Target, N-acetyltransferase domain-containing protein: MSTSPIIQTVTAADIPEVLRFVLHARAELFPTLGATGMPADLARFEAVYLQGDGRFLIARDEGQIVAAMGYLPYDMRFPQLNYQGRKTVEVVRLFVAPAFRRFGLAGQLYRALEAMAKADRVEVMYLHTHPFLPGAIEFWVRQGFEVVDVEADPVWRTTHMHRAL
Binder, starting minibinder: SGEFYVYMSEEDFKESAKVHLAELREMYKKGKLNKKNLIKIYDSLKNPAGRLAFEVGLKEFLVENGLTLEEVLKMK

In silico complex, binder last:
Amino acid sequence: MSTSPIIQTVTAADIPEVLRFVLHARAELFPTLGATGMPADLARFEAVYLQGDGRFLIARDEGQIVAAMGYLPYDMRFPQLNYQGRKTVEVVRLFVAPAFRRFGLAGQLYRALEAMAKADRVEVMYLHTHPFLPGAIEFWVRQGFEVVDVEADPVWRTTHMHRAL
Amino acid sequence: SGEFYVYMSEEDFKESAKVHLAELREMYKKGKLNKKNLIKIYDSLKNPAGRLAFEVGLKEFLVENGLTLEEVLKMK
Repeated sequence: MSTSPIIQTVTAADIPEVLRFVLHARAELFPTLGATGMPADLARFEAVYLQGDGRFLIARDEGQIVAAMGYLPYDMRFPQLNYQGRKTVEVVRLFVAPAFRRFGLAGQLYRALEAMAKADRVEVMYLHTHPFLPGAIEFWVRQGFEVVDVEADPVWRTTHMHRAL
Repeated sequence: SGEFYVYMSEEDFKESAKVHLAELREMYKKGKLNKKNLIKIYDSLKNPAGRLAFEVGLKEFLVENGLTLEEVLKMK
């Protein structure tokens, strides 16, 4: 009778299905990019998220992937941010299928992912988002993130957020 | 409707804008840049991020060709 999605880690056997889910979400956002030119973390999914220091969670409903979220080591690419000496991860690849967005699933995924980060002795969780993504900044504030920088770029207004653990 | 919970990389956004710019250049070269075709592209883009990437590409196209949007919307 339960129809609640089940949050779980990704096994090697799951990887092709997880990639299809995440790449589909990316292509819906930017149709021009299609499936070719796969981002580096996705091209090396097992190495980054299973064997390395990244972690990745999915949610399944009746056997189907309906949500995803992961983290990987933050690469220090934004020079205005300084986390030197602190173990820092970047939250990436959040997608929740539209039919599941009203049930708190993104928050549940984040809390499970945060528990993994704490077990890994992560000190800072970092992410970036944008004000034109409806509800995104508010969601992360509810998870305990704070805005630490907003880039002056008048279009993207890349909004850098973090949370000390 | 529900909140939009999707990861978006800045690299993907910038790359999408570049692809749209190249698309607009090709349409212009072939005489296919007009209101009908711009609306067709815009309507095919289902989310705000994709539409914004198109708008960035279009703005850059207009600047590099010395055109206004109004001028393009009048093209045959």

Everything reported here, structures and outcomes alike, is computed; none of it has been measured. Enzymes of the target's family typically move an acetyl group from acetyl-CoA to an amine. The site is largely nonpolar and aromatic, with L29, F30 and L33 on one side, L94, F95 and V96 in a loop, F132, L133 and P134 in another, and F139, W140, V155 and W156 nearby. Arginines R26, R77, R93 and R101 add positive charge, and H128 and H130 add polar surface.

The binder meets this site with three segments. Its N-terminal loop (F4 to M8) runs along target L94, V96 and P134, partly through backbone hydrogen bonds. Helix 1 (E10 to H20) covers R26, F30, T32 and L33, and helix 3 (A49 to V56) lies near L29, F30, F132 and V155. Each mutant below is compared with the parent sequence, meaning the best design so far.

The mutant G50->A + A53->Q is predicted to be tolerated, with no real change. Both residues are in helix 3. In the parent sequence, G50 forms a backbone hydrogen bond with target L29 and A53 touches F30. A50 rests against P31 instead, while the side chain of Q53 bonds to the backbone of L29 and still touches F30. The new hydrogen bond may offset the lost one. The parent sequence stays as it is.

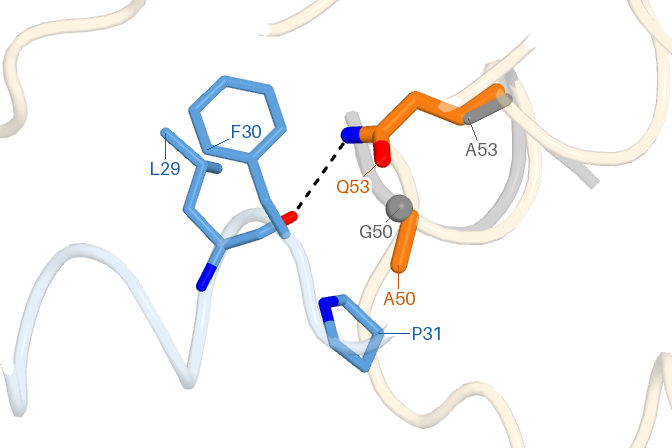
Close-up of G50->A and A53->Q near target L29, F30 and P31, with the old side chains gray, the new ones orange and the target's residues blue. Only one of the repeated predictions is pictured each time, with dashes for its possible hydrogen bonds; a bond that most other predictions lack is treated as absent in the text.

The mutant D12->E + F13->M, in helix 1, is also predicted to be tolerated and is not carried forward. D12 forms a salt bridge with target R26 and lies against F30 and L33; E12 keeps all of this and adds a salt bridge with R93. M13 still covers F30, F132 and W156, and reaches H130. The likely reason for the small effect is that charge and nonpolar character are both conserved.

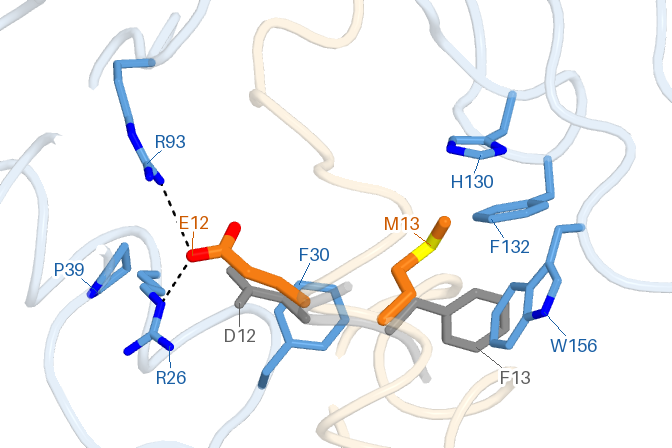
Close-up of D12->E and F13->M near target R26, F30, P39, R93, H130, F132 and W156.

The mutant D12->A + E60->L is predicted to be advantageous, and both edits enter the parent sequence. A12 loses the salt bridge with target R26 but still touches R26 and F30. At the far end of helix 3, E60 has no steady contact, whereas L60 lies against V155 and W156. The binder also shifts, bringing Y5 to L133 and P134. The nonpolar contact made by L60 may outweigh the lost charge pair, although the edits are not separated.

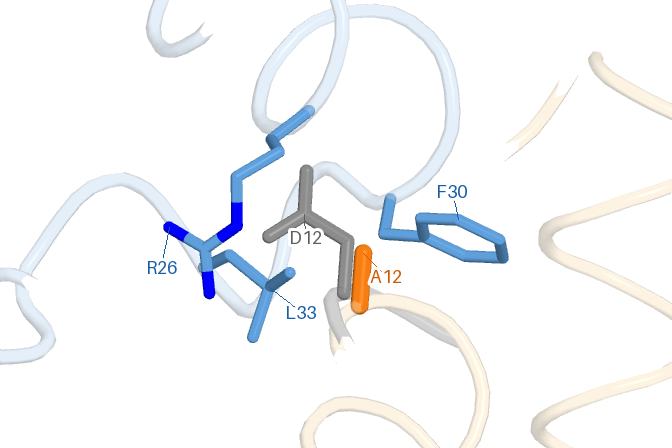
Close-up of D12->A near target R26, F30 and L33, with the old binder laid onto the new pose.

The mutant Y5->F + M8->F + L52->Q is predicted to be damaging, so the parent sequence is kept. In the loop, F5 keeps L133 but trades P134 for A136 and W140, and F8 trades L133 for L29 and F95. In helix 3, L52 sits against F132; the side chain of Q52 instead hydrogen-bonds to that residue's backbone. Placing a polar group where a nonpolar one met an aromatic ring may be the cost, but any of the three edits could contribute.

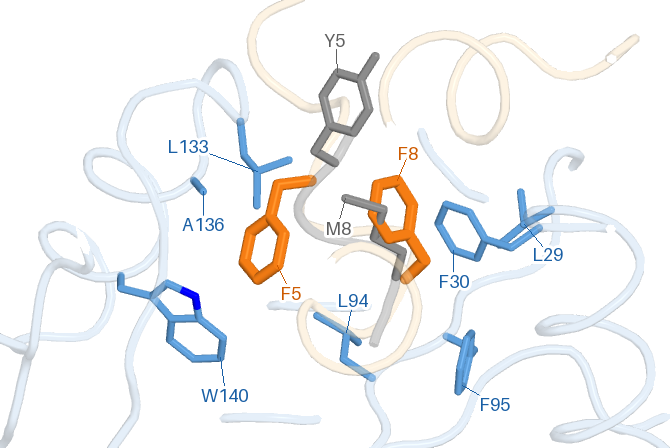
Close-up of Y5->F and M8->F near target L29, F30, L94, F95, L133, A136 and W140.

The mutant E11->Y + S16->R is predicted to be strongly damaging, and the model finds no binding pose it trusts. In the parent sequence, helix 1 residue E11 forms salt bridges with target R26 and R93 and touches P39, while S16 hydrogen-bonds to T32 beside F30 and L33. Tyrosine cannot replace the negative charge facing those arginines, which may matter here, though S16->R changes at the same time. Neither edit is kept.

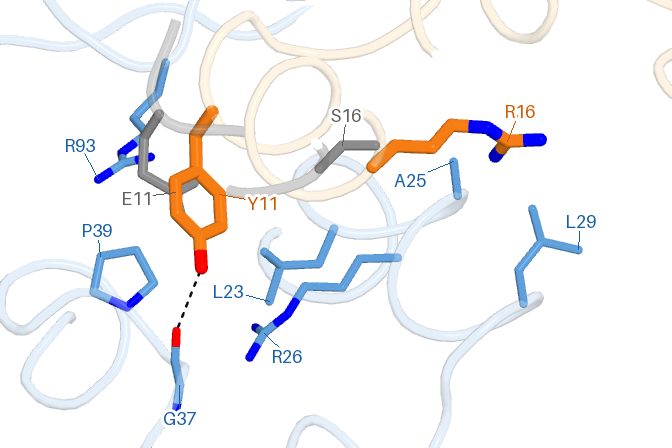
Close-up of E11->Y and S16->R near target L23, A25, R26, L29, G37, P39 and R93.

The mutant E11->A + E15->P is likewise predicted to be strongly damaging, again without a trustworthy pose, and the parent sequence stands. E11 loses its charge and with it the means to pair with target R26 and R93. E15, which touches L33, becomes proline inside helix 1. Proline generally disrupts helices, a plausible cause of the failure, but the share owed to E11->A is unknown.

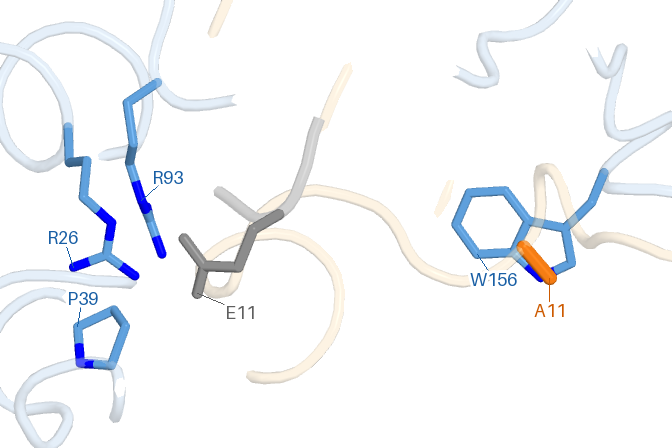
Close-up of E11->A near target R26, P39, R93 and W156, with the mutant laid onto the earlier design's pose.

The mutant F4->E + E15->D + E23->T is predicted to be tolerated, and the parent sequence is unchanged. F4 only grazes target R101 and P134, and E23 only grazes T32; their replacements make no steady contact. D15 keeps the touch on L33 and gains a salt bridge with R26, while E10 loses its contact with H128. Little was at stake at positions 4 and 23, which probably explains the mild result.

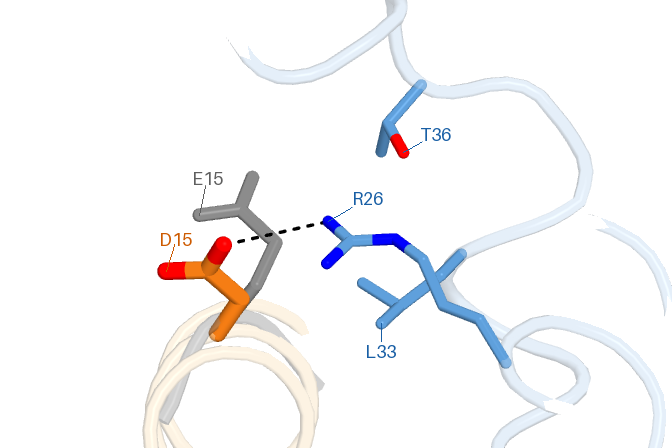
Close-up of E15->D near target R26, L33 and T36.

The mutant E10->S + H20->L is predicted to be damaging and is set aside. At the start of helix 1, E10 lies against target H128 and H130 and hydrogen-bonds to H130; S10 keeps only a hydrogen bond to H128. L20 rests against T32 just as H20 does. The smaller side chain at position 10 may cover this patch less well. N47 gains hydrogen bonds to the backbone of E28 and L29, but these do not rescue the mutant.

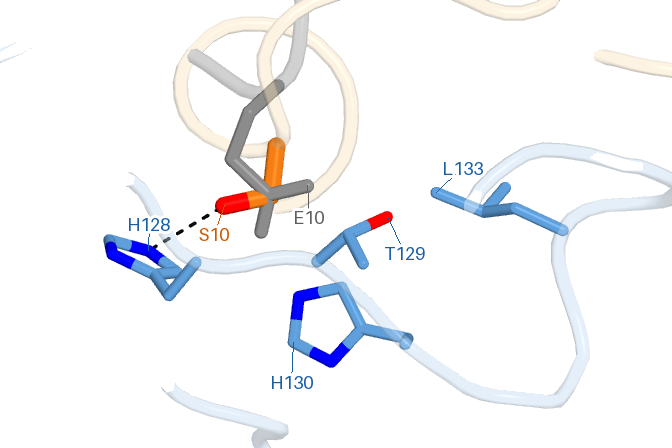
Close-up of E10->S near target H128, T129, H130 and L133.

The mutant E10->Q + V56->Q is predicted to be damaging, and neither edit is carried forward. Q10 gives up H128 and H130 and settles against target T129. In helix 3, Q56 touches F132 and W156 as V56 does, yet neighboring L52 loses F132. A polar amide may suit those aromatic rings less than valine, but the edits cannot be told apart.

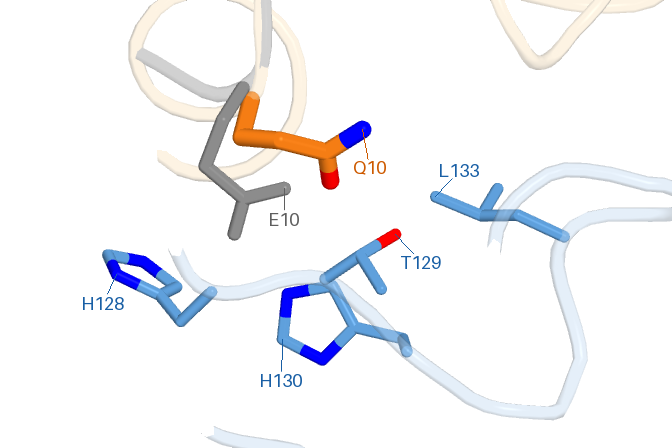
Close-up of E10->Q near target H128, T129, H130 and L133.

The mutant E10->V + E15->Q is predicted to be advantageous, and both edits join the parent sequence. V10 leaves H128 and H130 for target T129, Q15 stays against L33, and K14 gains H130. Contact with T129 cannot be the whole story, since Q10 makes it too. Valine's nonpolar character may suit the spot better, though E15->Q may share the credit.

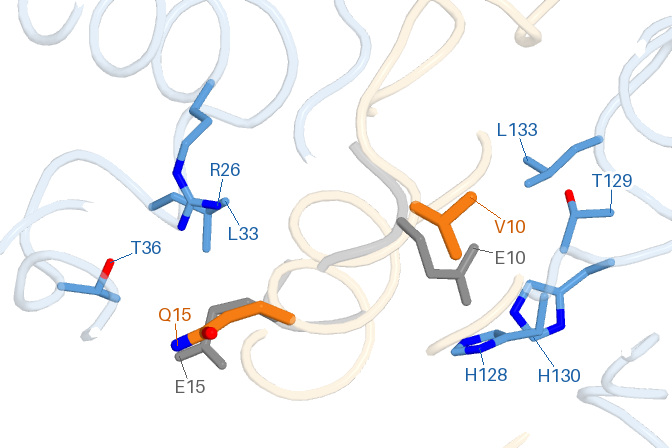
Close-up of E10->V and E15->Q near target R26, L33, T36, H128, T129, H130 and L133.

The mutant G2->D + S16->A is predicted to be tolerated, leaving the parent sequence as it was. D2, near the N-terminus, now touches target P134, where G2 has no steady contact. A16 loses the hydrogen bond to T32 but remains against F30 and L33. That hydrogen bond may therefore contribute little, unless D2 makes up for its loss.

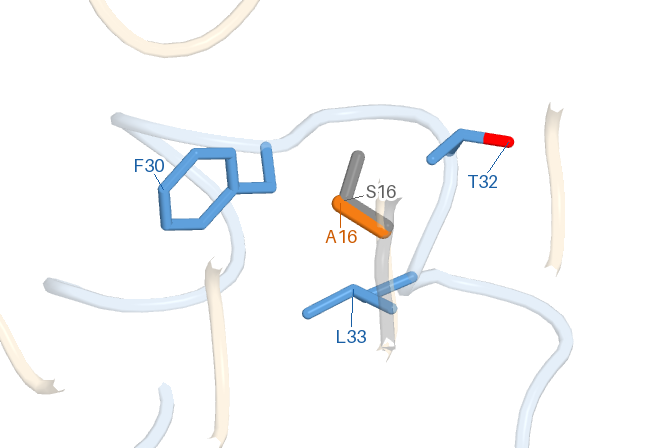
Close-up of S16->A near target F30, T32 and L33.

The mutant V10->A + S16->A is predicted to be damaging and is not kept. A16 behaves as in the previous mutant, losing T32 and keeping F30 and L33. V10 sits against target T129, whereas A10 merely grazes H128, T129 and H130. Since S16->A is tolerated alongside G2->D, suspicion falls on V10->A, whose smaller side chain probably fills the space less well.

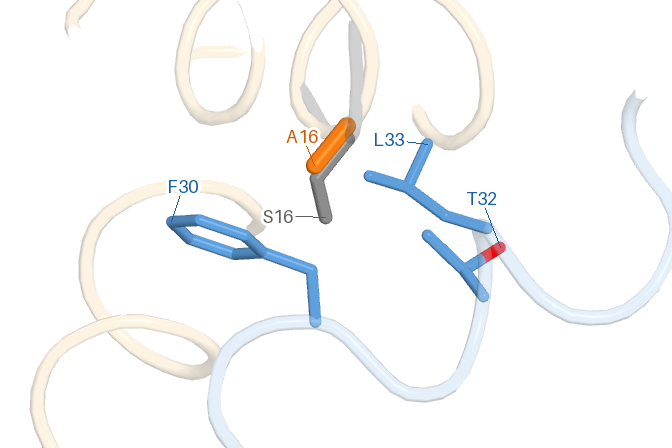
Close-up of S16->A near target F30, T32 and L33, here from the mutant that also carries V10->A.

The mutant Y5->M + A12->D + K46->P is predicted to be advantageous, and all three edits are carried forward. M5 preserves the contacts with target L133 and P134, including the backbone hydrogen bond with P134. D12, restored to the starting residue, forms salt bridges with R26 and R93 and regains L33. P46 lightly touches E28 and P31, while E11 moves its salt bridge to R77. An acid facing two arginines is a plausible source of the gain, and the earlier benefit of D12->A + E60->L need not have come from removing D12.

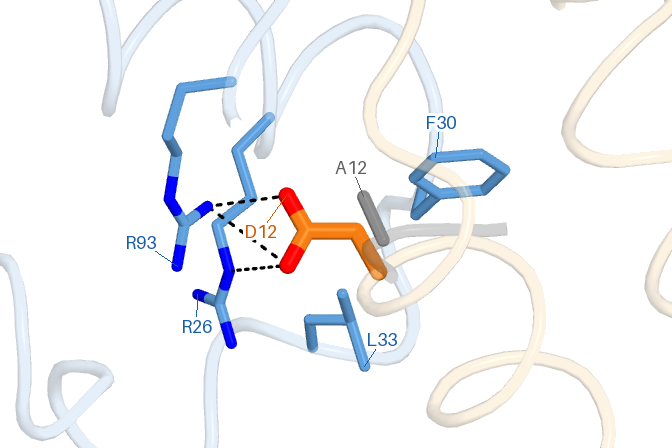
Close-up of A12->D near target R26, F30, L33 and R93.

The mutant S16->H + V56->E is predicted to be strongly damaging, with no reliable pose, and the parent sequence remains. S16 is the small residue beside target F30, T32 and L33; V56 lies against F132 and W156. Burying a negative charge against those two aromatic residues is a likely problem, but the bulkier H16 could be at fault as well.

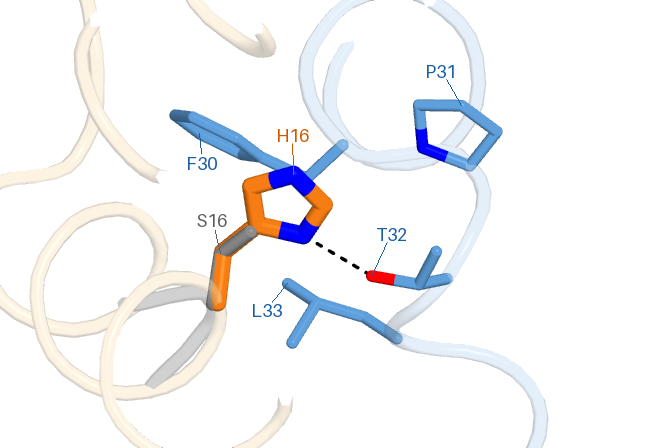
Close-up of S16->H near target F30, P31, T32 and L33.

The mutant F4->M + Y7->E + D12->K is predicted to be strongly damaging; once more the model settles on no credible pose, and nothing is kept. F4 touches target G135, Y7 covers V96, R101 and A106, and D12 bridges R26 and R93. K12 would set a positive charge against those two arginines, a probable source of repulsion. The other two edits are not cleared by this.

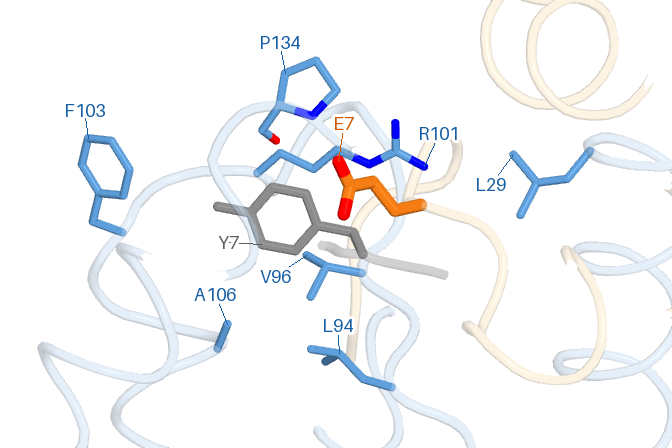
Close-up of Y7->E near target L29, L94, V96, R101, F103, A106 and P134, with the mutant laid onto the earlier design's pose.

The mutant A53->G + K59->F is predicted to be strongly damaging, and the parent sequence is retained. In helix 3, A53 touches target F30 and K59 touches V155; neither replacement holds a steady contact. The binder shifts, and M5 leaves L133 and P134 to pair its backbone with V96. Glycine has no side chain to offer F30, which may contribute, but the edits are not separated.

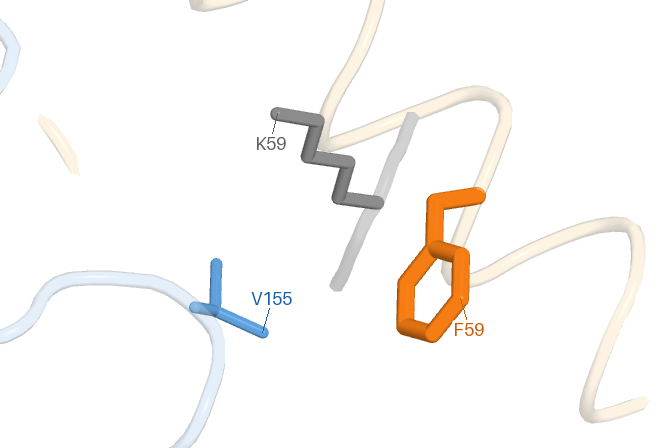
Close-up of K59->F near target V155.

The mutant S9->Q + N47->M is predicted to be advantageous, and both edits are carried forward. S9 only grazes target F30, R93 and L94, whereas the side chain of Q9 hydrogen-bonds to the backbone of R93 and lies against that residue. M47 stays on L29, as N47 does. V6 and Y7 also gain contact with L94. The longer polar side chain at position 9 may explain the gain, though N47->M could share in it.

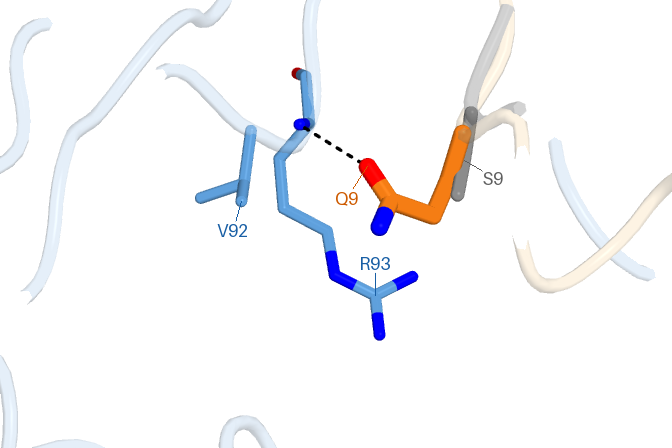
Close-up of S9->Q near target V92 and R93.

This mutant is the best design of the series, and it is predicted to be strongly advantageous over the starting one. It carries Y5->M, S9->Q, E10->V, E15->Q, K46->P, N47->M and E60->L, with D12 back as it began.

Final design: SGEFMVYMQVEDFKQSAKVHLAELREMYKKGKLNKKNLIKIYDSLPMPAGRLAFEVGLKLFLVENGLTLEEVLKMK

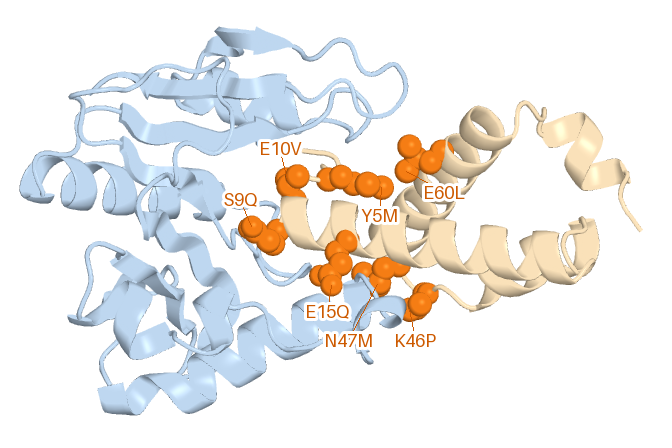
The whole final complex, with the target pale blue, the binder pale orange and the side chains that differ from the start shown as orange spheres.

Taken together, the predictions favor a binder that covers the target's nonpolar surface and answers its arginines with acids. In the N-terminal loop, V6, Y7 and M8 lie along L94, F95, L133 and W140, and methionine serves at position 5 against L133 and P134. Position 9 appears to favor a side chain long and polar enough to reach the backbone of R93.

In helix 1, positions 11 and 12 face R26, R77 and R93. Both replacements of E11 occur in failed mutants, and D12->K does too, so acids look safest there, although alanine at 12 was accepted in one favorable pair. Position 10 seems to want valine rather than serine, glutamine or alanine, and position 13 a large nonpolar residue over F30, F132 and W156. Position 15 accepts aspartate or glutamine, while proline is best avoided. Position 16 should stay small: alanine is tolerated, but arginine and histidine appear only in failures.

In helix 3, nonpolar residues are favored at 52, 56 and 60, facing F132, V155 and W156; polar or charged replacements at 52 and 56 occur only in damaging mutants. Position 53 tolerates alanine or glutamine, with glycine a risk. Most edits were tested in combination, so these preferences are leads to test one at a time.